The target is an N-acetyltransferase domain-containing protein from Leifsonia, and the binder is a nanobody. Both are numbered sequentially along the chains shown.

Target: MSETTIRRNDEGGRYELSIDGEIAGYADFRQQPGSIIVTHTQTLRDFKGHGVATRLTEWMLADARDRGERVVPKCPFLVEYLETHHQFDDIIDRG

Starting nanobody: DVQLQASGGGSVQAGGSLRLSCVASQNIRNFLSMGWYRQVPGSQRERVALIFAGVVYEAGSVEGRFTISRDNAKNSIYLQMNNLKPEDSAVYYCRARRGREYWGQGTQVTVSS

Backbone model:
């Protein structure tokens, strides 16, 4: 069974999804008071599949909500996700 | 209870310009997403430009020719369309979303050779 873990790397400014200890995708952010600006989302080529970016995005949004942070979406994948999934609208910073 | 009124369409020769307007009946600062879509008969609506949380996204098919903007004081968004091509002919709709989405009635754009 593959082991999937997701974590927030504050020193590196990104959320990371790993499969069996190998980074499979990440979402870069910049920290601001009370919010994070999500600037880039990447799925690595060996891990291109239907779930890495979505799982990472959902975990990141849930984690930001749990931390009481708002999210500024500056990444095309995140915008498309939010246009079709509305459960996180309450934490999106409208600029 | 949110109403969107699109206008500014018309007929223009290829290479010409048009500016579409969409006026909302409520304060547009509260919408998460506002944008312009277009549709030709028999096809699905295609998004051509979007403002999401203050950031602009444009469709690749209109690459650099269309500019979306908003004017909060007038509760309006605009679509400036330059260097129009016959394939841009369509009914153009504005859309706004704050959870629920709202659509305007549409305005026809016709580009002739």
């Amino acid at each position: 069974m593959s082991e999937t873990t997701i974590r927030r790397n504050d020193e590196g400014g990104r959320y990371e999804l790993s499969i069996d200890g190998e980074i499979a995708g990440y979402a870069d952010f910049r920290q601001q008071p009370g919010s994070i600006i999500v600037t880039h989302t990447q799925t690595l080529r060996d891990f291109k599949g239907h779930g890495v970016a979505t799982r990472l995005t959902e975990w990141m949004l849930a984690d930001a909500r749990d931390r009481g942070e708002r999210v500024v979406p500056k990444c095309p994948f995140l915008v498309e996700y939010l246009e079709t999934h509305h459960q996180f609208d309450d934490i999106i910073d409208r600029g | 209870d949110v109403q969107l009124q699109a206008s500014g369409g018309g007929s223009v020769q290829a290479g010409g310009s048009l500016r579409l307007s969409c006026v909302a009946s409520q304060n547009i600062r509260n919408f998460l997403s506002m944008g312009w879509y277009r549709q030709v008969p028999g096809s699905q609506r295609e998004r051509v430009a979007l403002i999401f949380a203050g950031v602009v996204y444009e469709a690749g098919s209109v690459e650099g020719r269309f500019t979306i903007s908003r004017d909060n004081a007038k509760n309006s968004i605009y679509l400036q369309m330059n260097n129009l091509k016959p394939e841009d002919s369509a009914v153009y709709y504005c859309r706004a979303r704050r959870g629920r989405e709202y659509w305007g009635q549409g305005t026809q754009v016709t580009v002739s050779s």

All structures and effects on binding described here come from computer prediction, and none from experiment.

The starting design meets a helical, acidic stretch of the target with polar side chains. Nanobody R47, in the framework, pairs with target E80, while S33 in CDR1 and R95 and R97 in CDR3 gather around target E83. In CDR2, F52, A53, V55 and Y57 cover a largely nonpolar patch around target P73 and V79. In CDR1, N30 and L32 meet the target loop carrying R94. Each round mutates the template, meaning the best design so far, and is judged against it.

What happens with F31H/L32Y/R97Y? In CDR1, F31 only grazes target R94, and L32 lies against target D89, I92 and R94. In CDR3, R97 forms salt bridges with target E83 and D89, hydrogen-bonds to the backbone of L82 and rests against H86. The variant is predicted to bind far worse, and the starting design remains the template. The model cannot place it reliably. Losing the arginine's charge is a plausible cause, though this round cannot separate the three mutations.

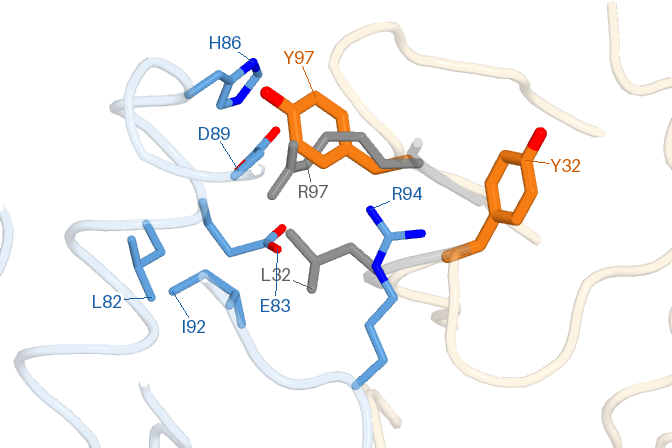
R97Y and L32Y overlaid on the template's pose near target E83, D89 and R94, with old side chains gray, new ones orange and target residues blue. The close-ups each come from a single predicted structure, whose polar contacts are dashed; the text counts only contacts that most of the models share.

What does R97S do on its own? It replaces the arginine that spans target E83 and D89, and is predicted to be severely damaging. No dependable binding position emerges. Serine is short and uncharged, so it presumably cannot bridge the two carboxylates, and this one loss is enough to unsettle the modelled complex.

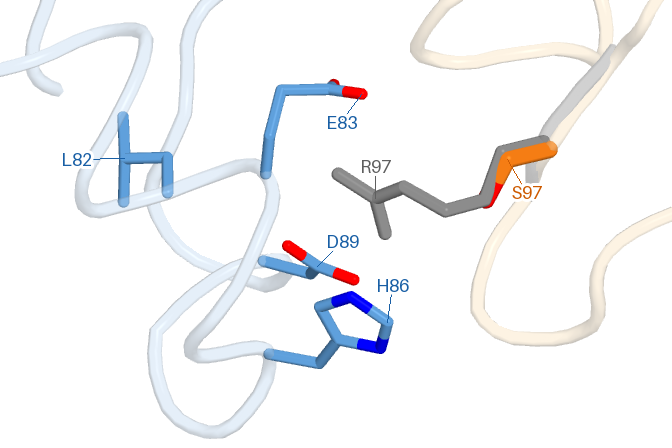
R97S overlaid on the template's pose, with target L82, E83, H86 and D89.

How does F31L/L32Q/R97S fare? It alters the same slight contact with target R94, the leucine beside target I92 and the bridging arginine. The combination is expected to hurt greatly, again leaving the placement uncertain. R97S alone could account for that, so all we learn of the CDR1 mutations is that they do not rescue it.

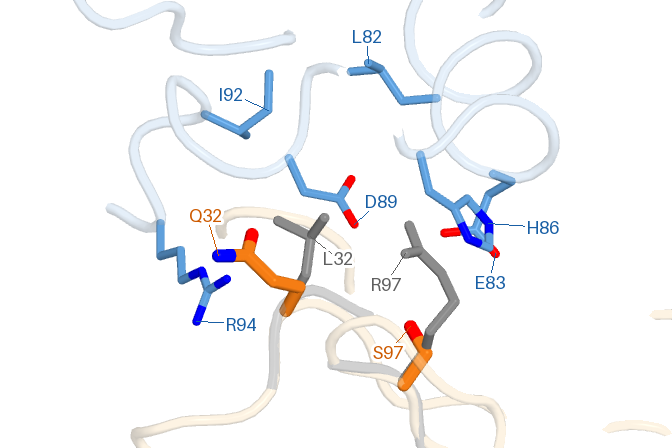
R97S and L32Q overlaid on the template's pose, with target E83, D89, I92 and R94.

What comes of Y57H in CDR2? The tyrosine hydrogen-bonds to the backbone of target P73 and lies against target P76 and V79. The swap is predicted to be neutral and is not carried forward. Histidine keeps only the contact with V79, which suggests that the tyrosine's hydrogen bond is dispensable.

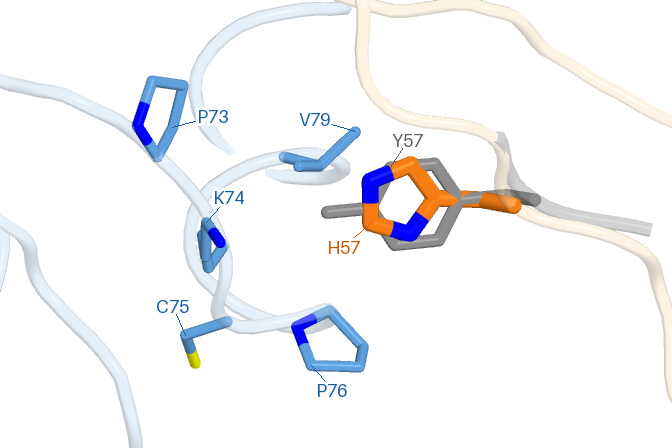
Y57H beside target P73, P76 and V79.

What is the effect of G99S in CDR3? The glycine brushes target H86 and D89. Serine is predicted to be tolerated, with no clear gain, so the template stands. It just reaches H86, and the position probably lies too near the edge of the interface for a small side chain to matter.

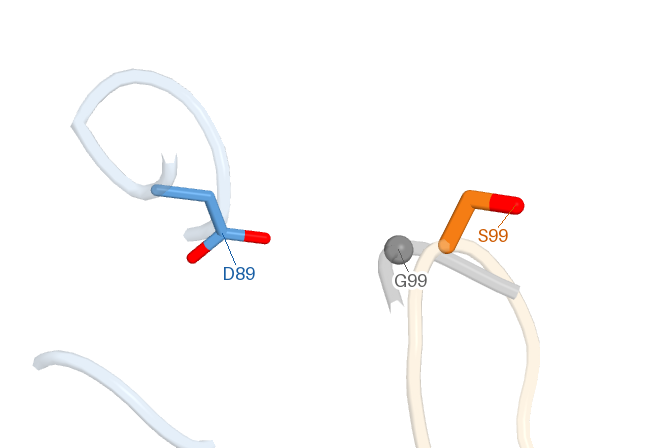
G99S near target D89.

Where does N30Y/L32D/R97V lead? Nanobody N30 makes a backbone hydrogen bond to target R94, L32 lies against target D89, I92 and R94, and R97 pairs with target E83 and D89. Together the mutations are predicted to be strongly deleterious. The model finds no convincing arrangement. Valine cannot form salt bridges, and an aspartate at 32 might also be repelled by target D89.

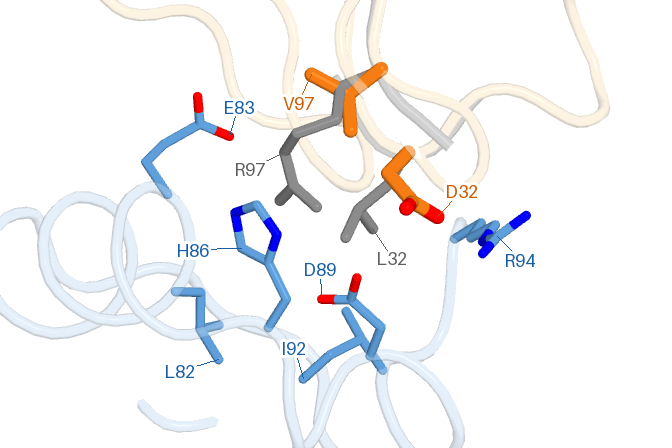
R97V and L32D overlaid on the template's pose, with target E83, D89, I92 and R94.

And G99A? This replaces the same glycine on the fringe of target H86 and D89. The variant is predicted to bind about as well as the template, which is kept. Like serine, alanine merely skims H86, so a small side chain seems to fit here whether polar or not.

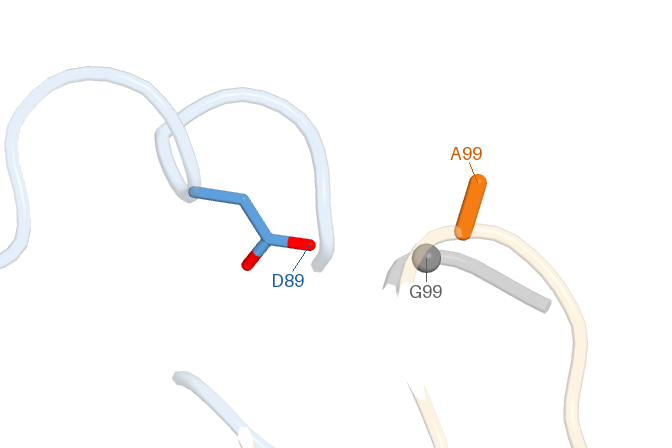
G99A near target D89.

What follows from F52L/Y57R/R97P? In CDR2, F52 covers target P73, V79, L82 and E83, and Y57 meets target P73, P76 and V79. R97 still bridges the target's acidic pair. The variant is predicted to bind much worse and has no trustworthy modelled position. Proline removes the charge at 97 and may distort CDR3, which obscures whatever the CDR2 mutations do.

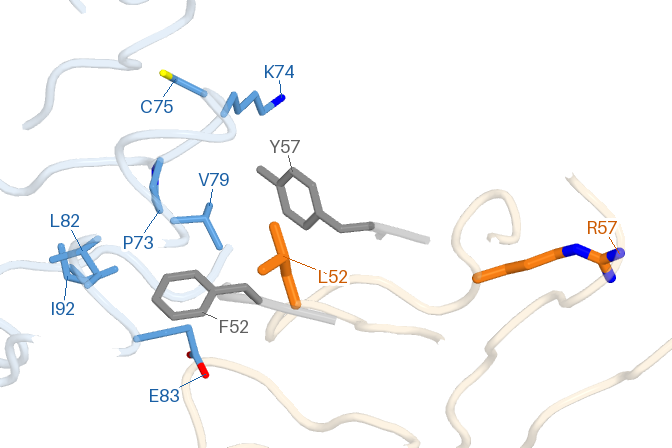
F52L and Y57R overlaid on the template's pose, with target P73, V79, L82 and E83.

How does the interface respond to V55E? This CDR2 valine rests against target K74. Glutamate is expected to hurt, and the template is unchanged. A salt bridge with the lysine might seem likely, but the variant cannot be placed with confidence. Perhaps the valine uses the lysine's hydrocarbon stem, where a carboxylate would be costly to bury.

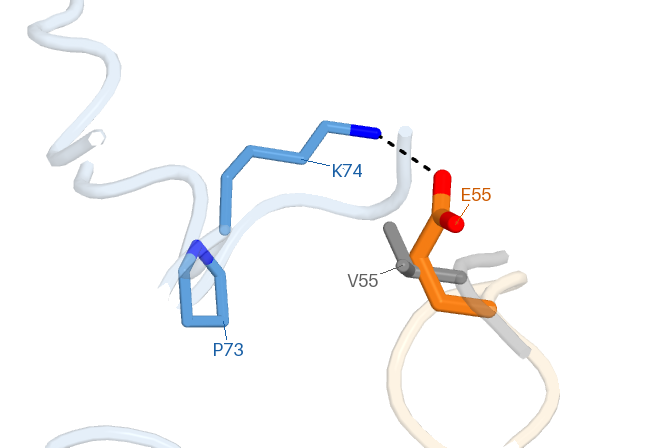
V55E beside target P73 and K74.

What do the mutations L32I/F52I/Y57F bring? L32 touches target D89, I92 and R94, F52 spreads from target P73 to E83, and Y57 hydrogen-bonds to the backbone of target P73. The set is predicted to be advantageous and becomes the template. I32 keeps the leucine's partners, I52 confines itself to target P73 and V79, and F57 lies against target K74 and V79. Nanobody A53 moves from target R94 to V72 and D93. CDR2 may be settling more comfortably against the target, but no single mutation can be credited.

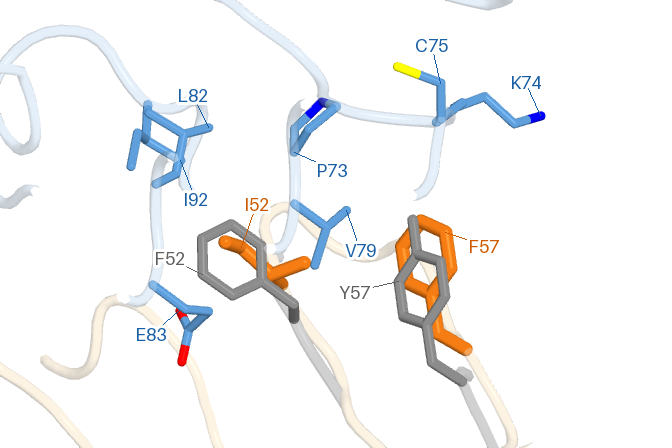
F52I and Y57F with target P73, K74, V79, L82 and E83.

What about I52L/V55R/F57I? In the new template, I52 touches target P73 and V79, V55 touches target K74, and F57 touches both K74 and V79. The trio is predicted to be highly damaging and is dropped. L52 and I57 keep only V79, while R55 turns to target V72 and hydrogen-bonds to the backbone of D93. Nanobody A53 loses target V72 and D93. The new bond apparently cannot make up for uncovering P73 and K74.

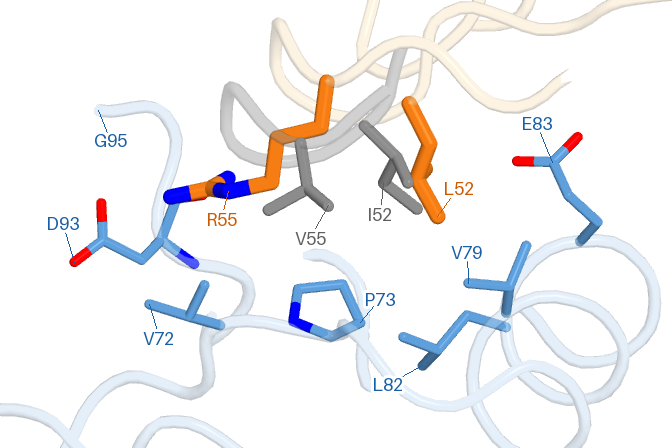
I52L and V55R with target V72, P73, V79 and D93.

What does V55Y do by itself? The valine's partner is target K74. With tyrosine the design is predicted to bind worse, so valine stays. The ring keeps K74 and reaches target V72, but nanobody A53 loses V72 and D93. In this template, the larger side chain may gain its contact at a neighbor's expense.

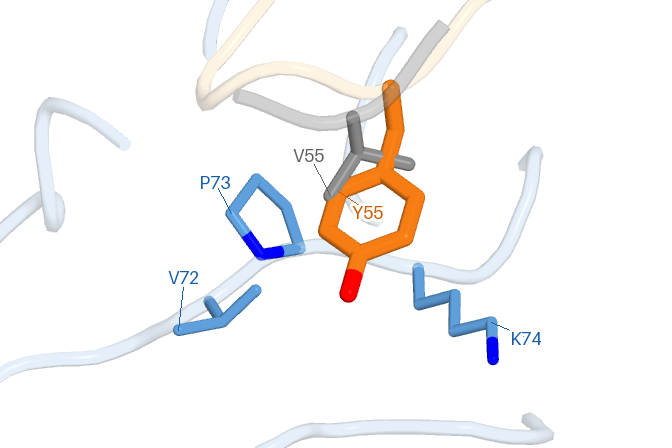
V55Y beside target V72, P73 and K74.

How does R97N turn out? The arginine still links target E83 and D89 and contacts target L82 and H86. Asparagine is predicted to be very deleterious, with no reliable position for the nanobody. An amide can donate hydrogen bonds, but this one probably lacks both the reach and the charge that the site calls for.

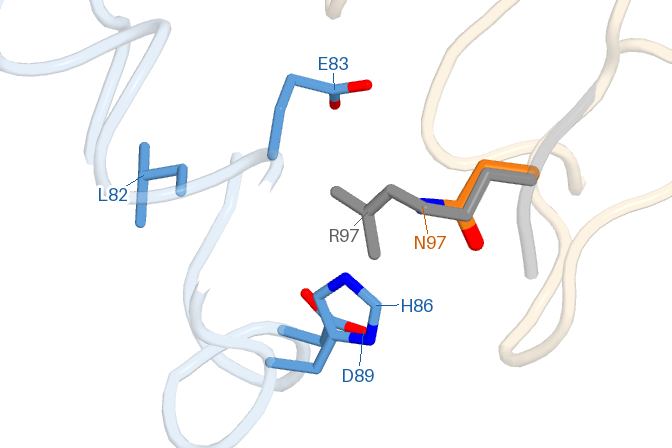
R97N overlaid on the template's pose, with target L82, E83, H86 and D89.

What results from V55A/R95K/G99S? V55 leans on target K74, R95 forms a salt bridge with target E83, and G99 makes a backbone hydrogen bond to target H86 in this template. The combination is expected to hurt and is set aside. A55 still meets K74 and K95 still pairs with E83, while S99 only brushes H86. The lost hydrogen bond or the smaller side chain at 55 may contribute, but the contacts do not settle the cause.

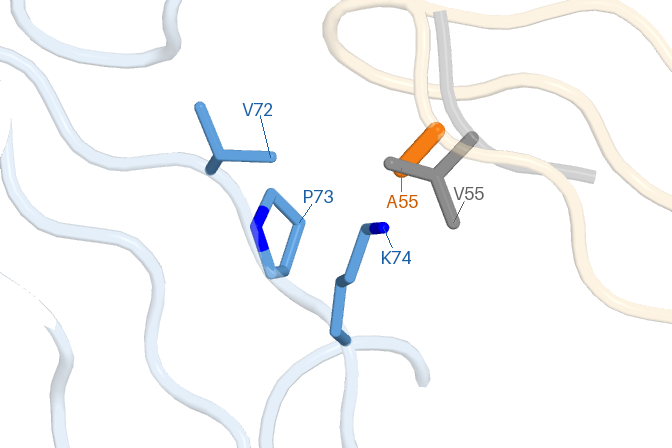
V55A beside target V72, P73 and K74.

How does I52V/G54E/R97Q compare with the template? I52 covers target P73 and V79, G54 in CDR2 grazes target G95, and R97 holds target E83 and D89. Binding is predicted to be far worse, and the model gives no credible placement. Glutamine is longer than asparagine but equally uncharged, which is probably the main problem. E54 would also bring a negative charge near target D93.

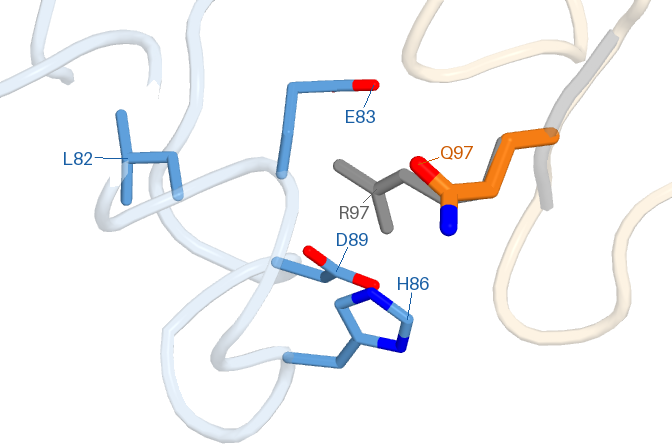
R97Q overlaid on the template's pose, with target L82, E83, H86 and D89.

What difference does A53S make? This CDR2 alanine sits against target V72 and D93. Serine is predicted to be beneficial, and the variant becomes the template. It keeps both contacts and adds a hydrogen bond to the backbone of D93. Since it is the only mutation, the gain belongs to it, probably because a hydroxyl finds a polar partner while taking up little extra room.

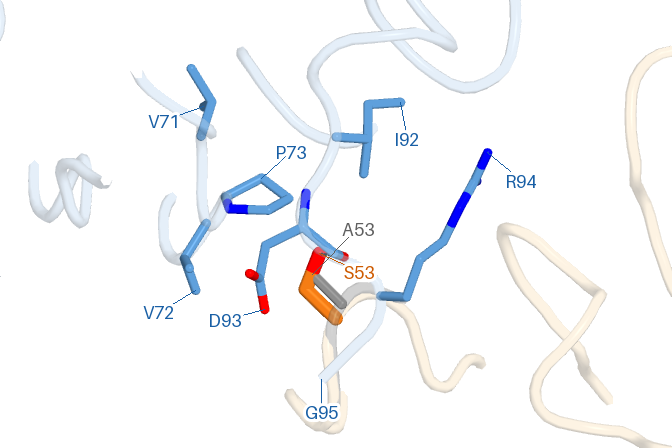
A53S with target V72, P73, D93 and R94.

What happens under I52V/S53D/R97K? I52 now touches target P73, V79 and I92, and S53 bonds to the backbone of target D93. R97 has a hydrogen bond to target H86 alongside its salt bridges. These mutations are expected to hurt badly, and the template is retained. The nanobody's position becomes uncertain. Lysine keeps the charge but may not reproduce arginine's spread of hydrogen bonds, and D53 may repel target D93, so lysine alone cannot be blamed.

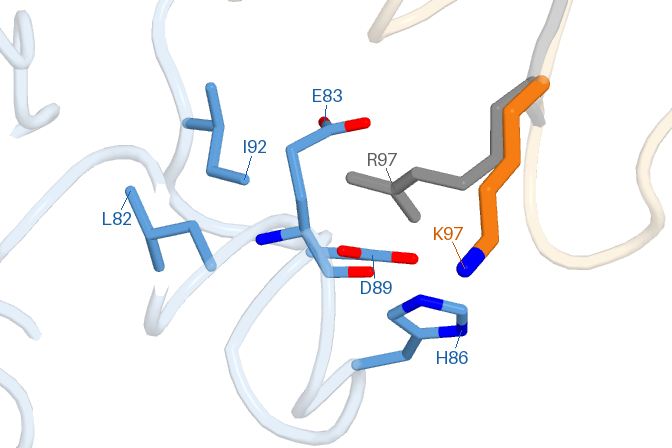
R97K overlaid on the template's pose, with target L82, E83, H86 and D89.

What is the outcome of G54R/V55Y/G99S? G54 has only a glancing contact with target G95, V55 rests on target K74, and G99 skirts target H86 and D89. The variant is predicted to bind better and takes over as the template. R54 forms a salt bridge with target D93, hydrogen-bonds to Q32 and lies against V72. Y55 covers target I37, V72 and K74, while S99 remains peripheral. Nanobody S53 trades target V72 for P73 and gains another hydrogen bond to D93, though I52 loses target I92 and R97 lies less closely against E83.

On earlier templates, V55Y alone was predicted to be damaging and G99S neutral. R54 is therefore a plausible source of the gain, perhaps with S53 and R54 holding the loop so that the tyrosine fits, but no variant isolates it.

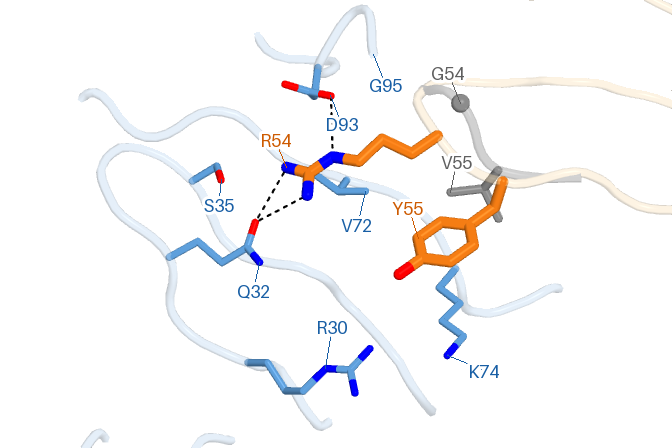
V55Y and G54R with target Q32, V72, K74 and D93.

What does R29Y/N30D/I52F do? In CDR1, R29 skims target R94 and G95, and N30 makes its backbone hydrogen bond to R94. In CDR2, I52 touches target P73 and V79. The set is predicted to be deleterious and is not kept. Y29 still skims R94 and D30 preserves the bond. F52 extends to target L82, E83 and I92, and F57 gains target P76. However, nanobody L50 loses target E83, S53 sits less snugly against D93, and R54 loses its bond to Q32. The bulky ring may push CDR2 out of place, although the CDR1 mutations could share the blame.

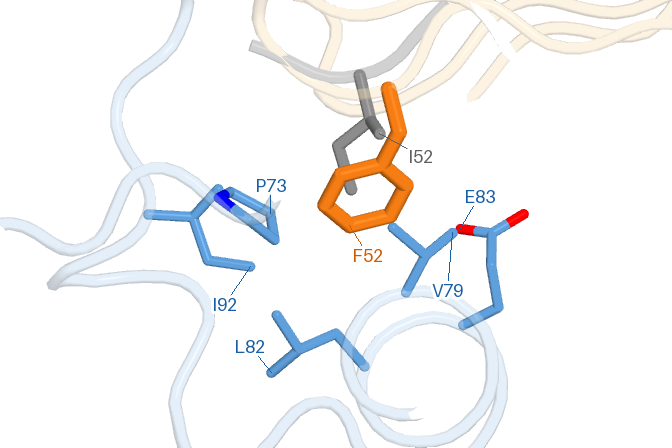
I52F with target P73, V79, L82, E83 and I92.

The best design overall is the one from the G54R/V55Y/G99S round. It carries L32I/F52I/A53S/G54R/V55Y/Y57F/G99S relative to the start, is predicted to bind far better than the starting design, and has a confidently modelled interface.

Final nanobody: DVQLQASGGGSVQAGGSLRLSCVASQNIRNFISMGWYRQVPGSQRERVALIISRYVFEAGSVEGRFTISRDNAKNSIYLQMNNLKPEDSAVYYCRARRSREYWGQGTQVTVSS

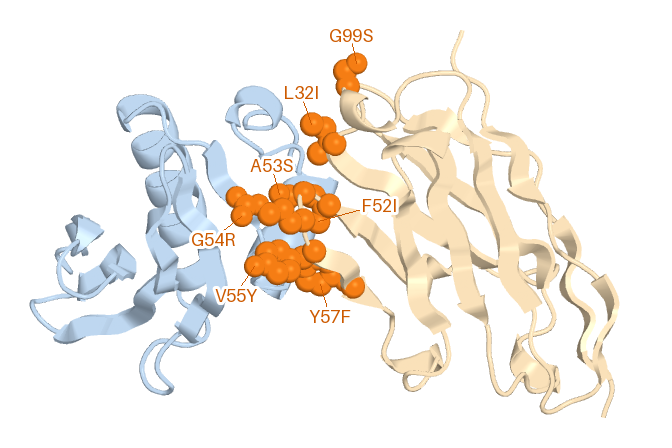
The whole final complex, with the target pale blue, the nanobody pale orange and the side chains that differ from the start as orange spheres.

So what does this target want from a binder? Above all, the predictions favor an arginine at nanobody position 97, bridging target E83 and D89 while contacting L82 and H86. Every variant without it is predicted to bind far worse, including the single mutations to serine and asparagine. Around it, the best design keeps R95 and S33 on target E83 and R47 on target E80, with N30 and a nonpolar residue at 32 against target R94.

In CDR2, the predictions favor nonpolar cover for target P73, K74 and V79, supplied by isoleucine at 52 and a ring at 57 that needs no hydroxyl. Target D93 suits a small hydrogen-bond donor at 53 and, as part of a combination, an arginine at 54. Tyrosine at 55 is favored only in the design that has both. Position 99 accepts glycine, alanine or serine.

The predictions argue against replacing R97, against glutamate at 55 and, less certainly, against acidic residues at 32, 53 and 54, near the target's own aspartates. They also discourage extra bulk in CDR2 when its new contacts cost neighboring residues theirs.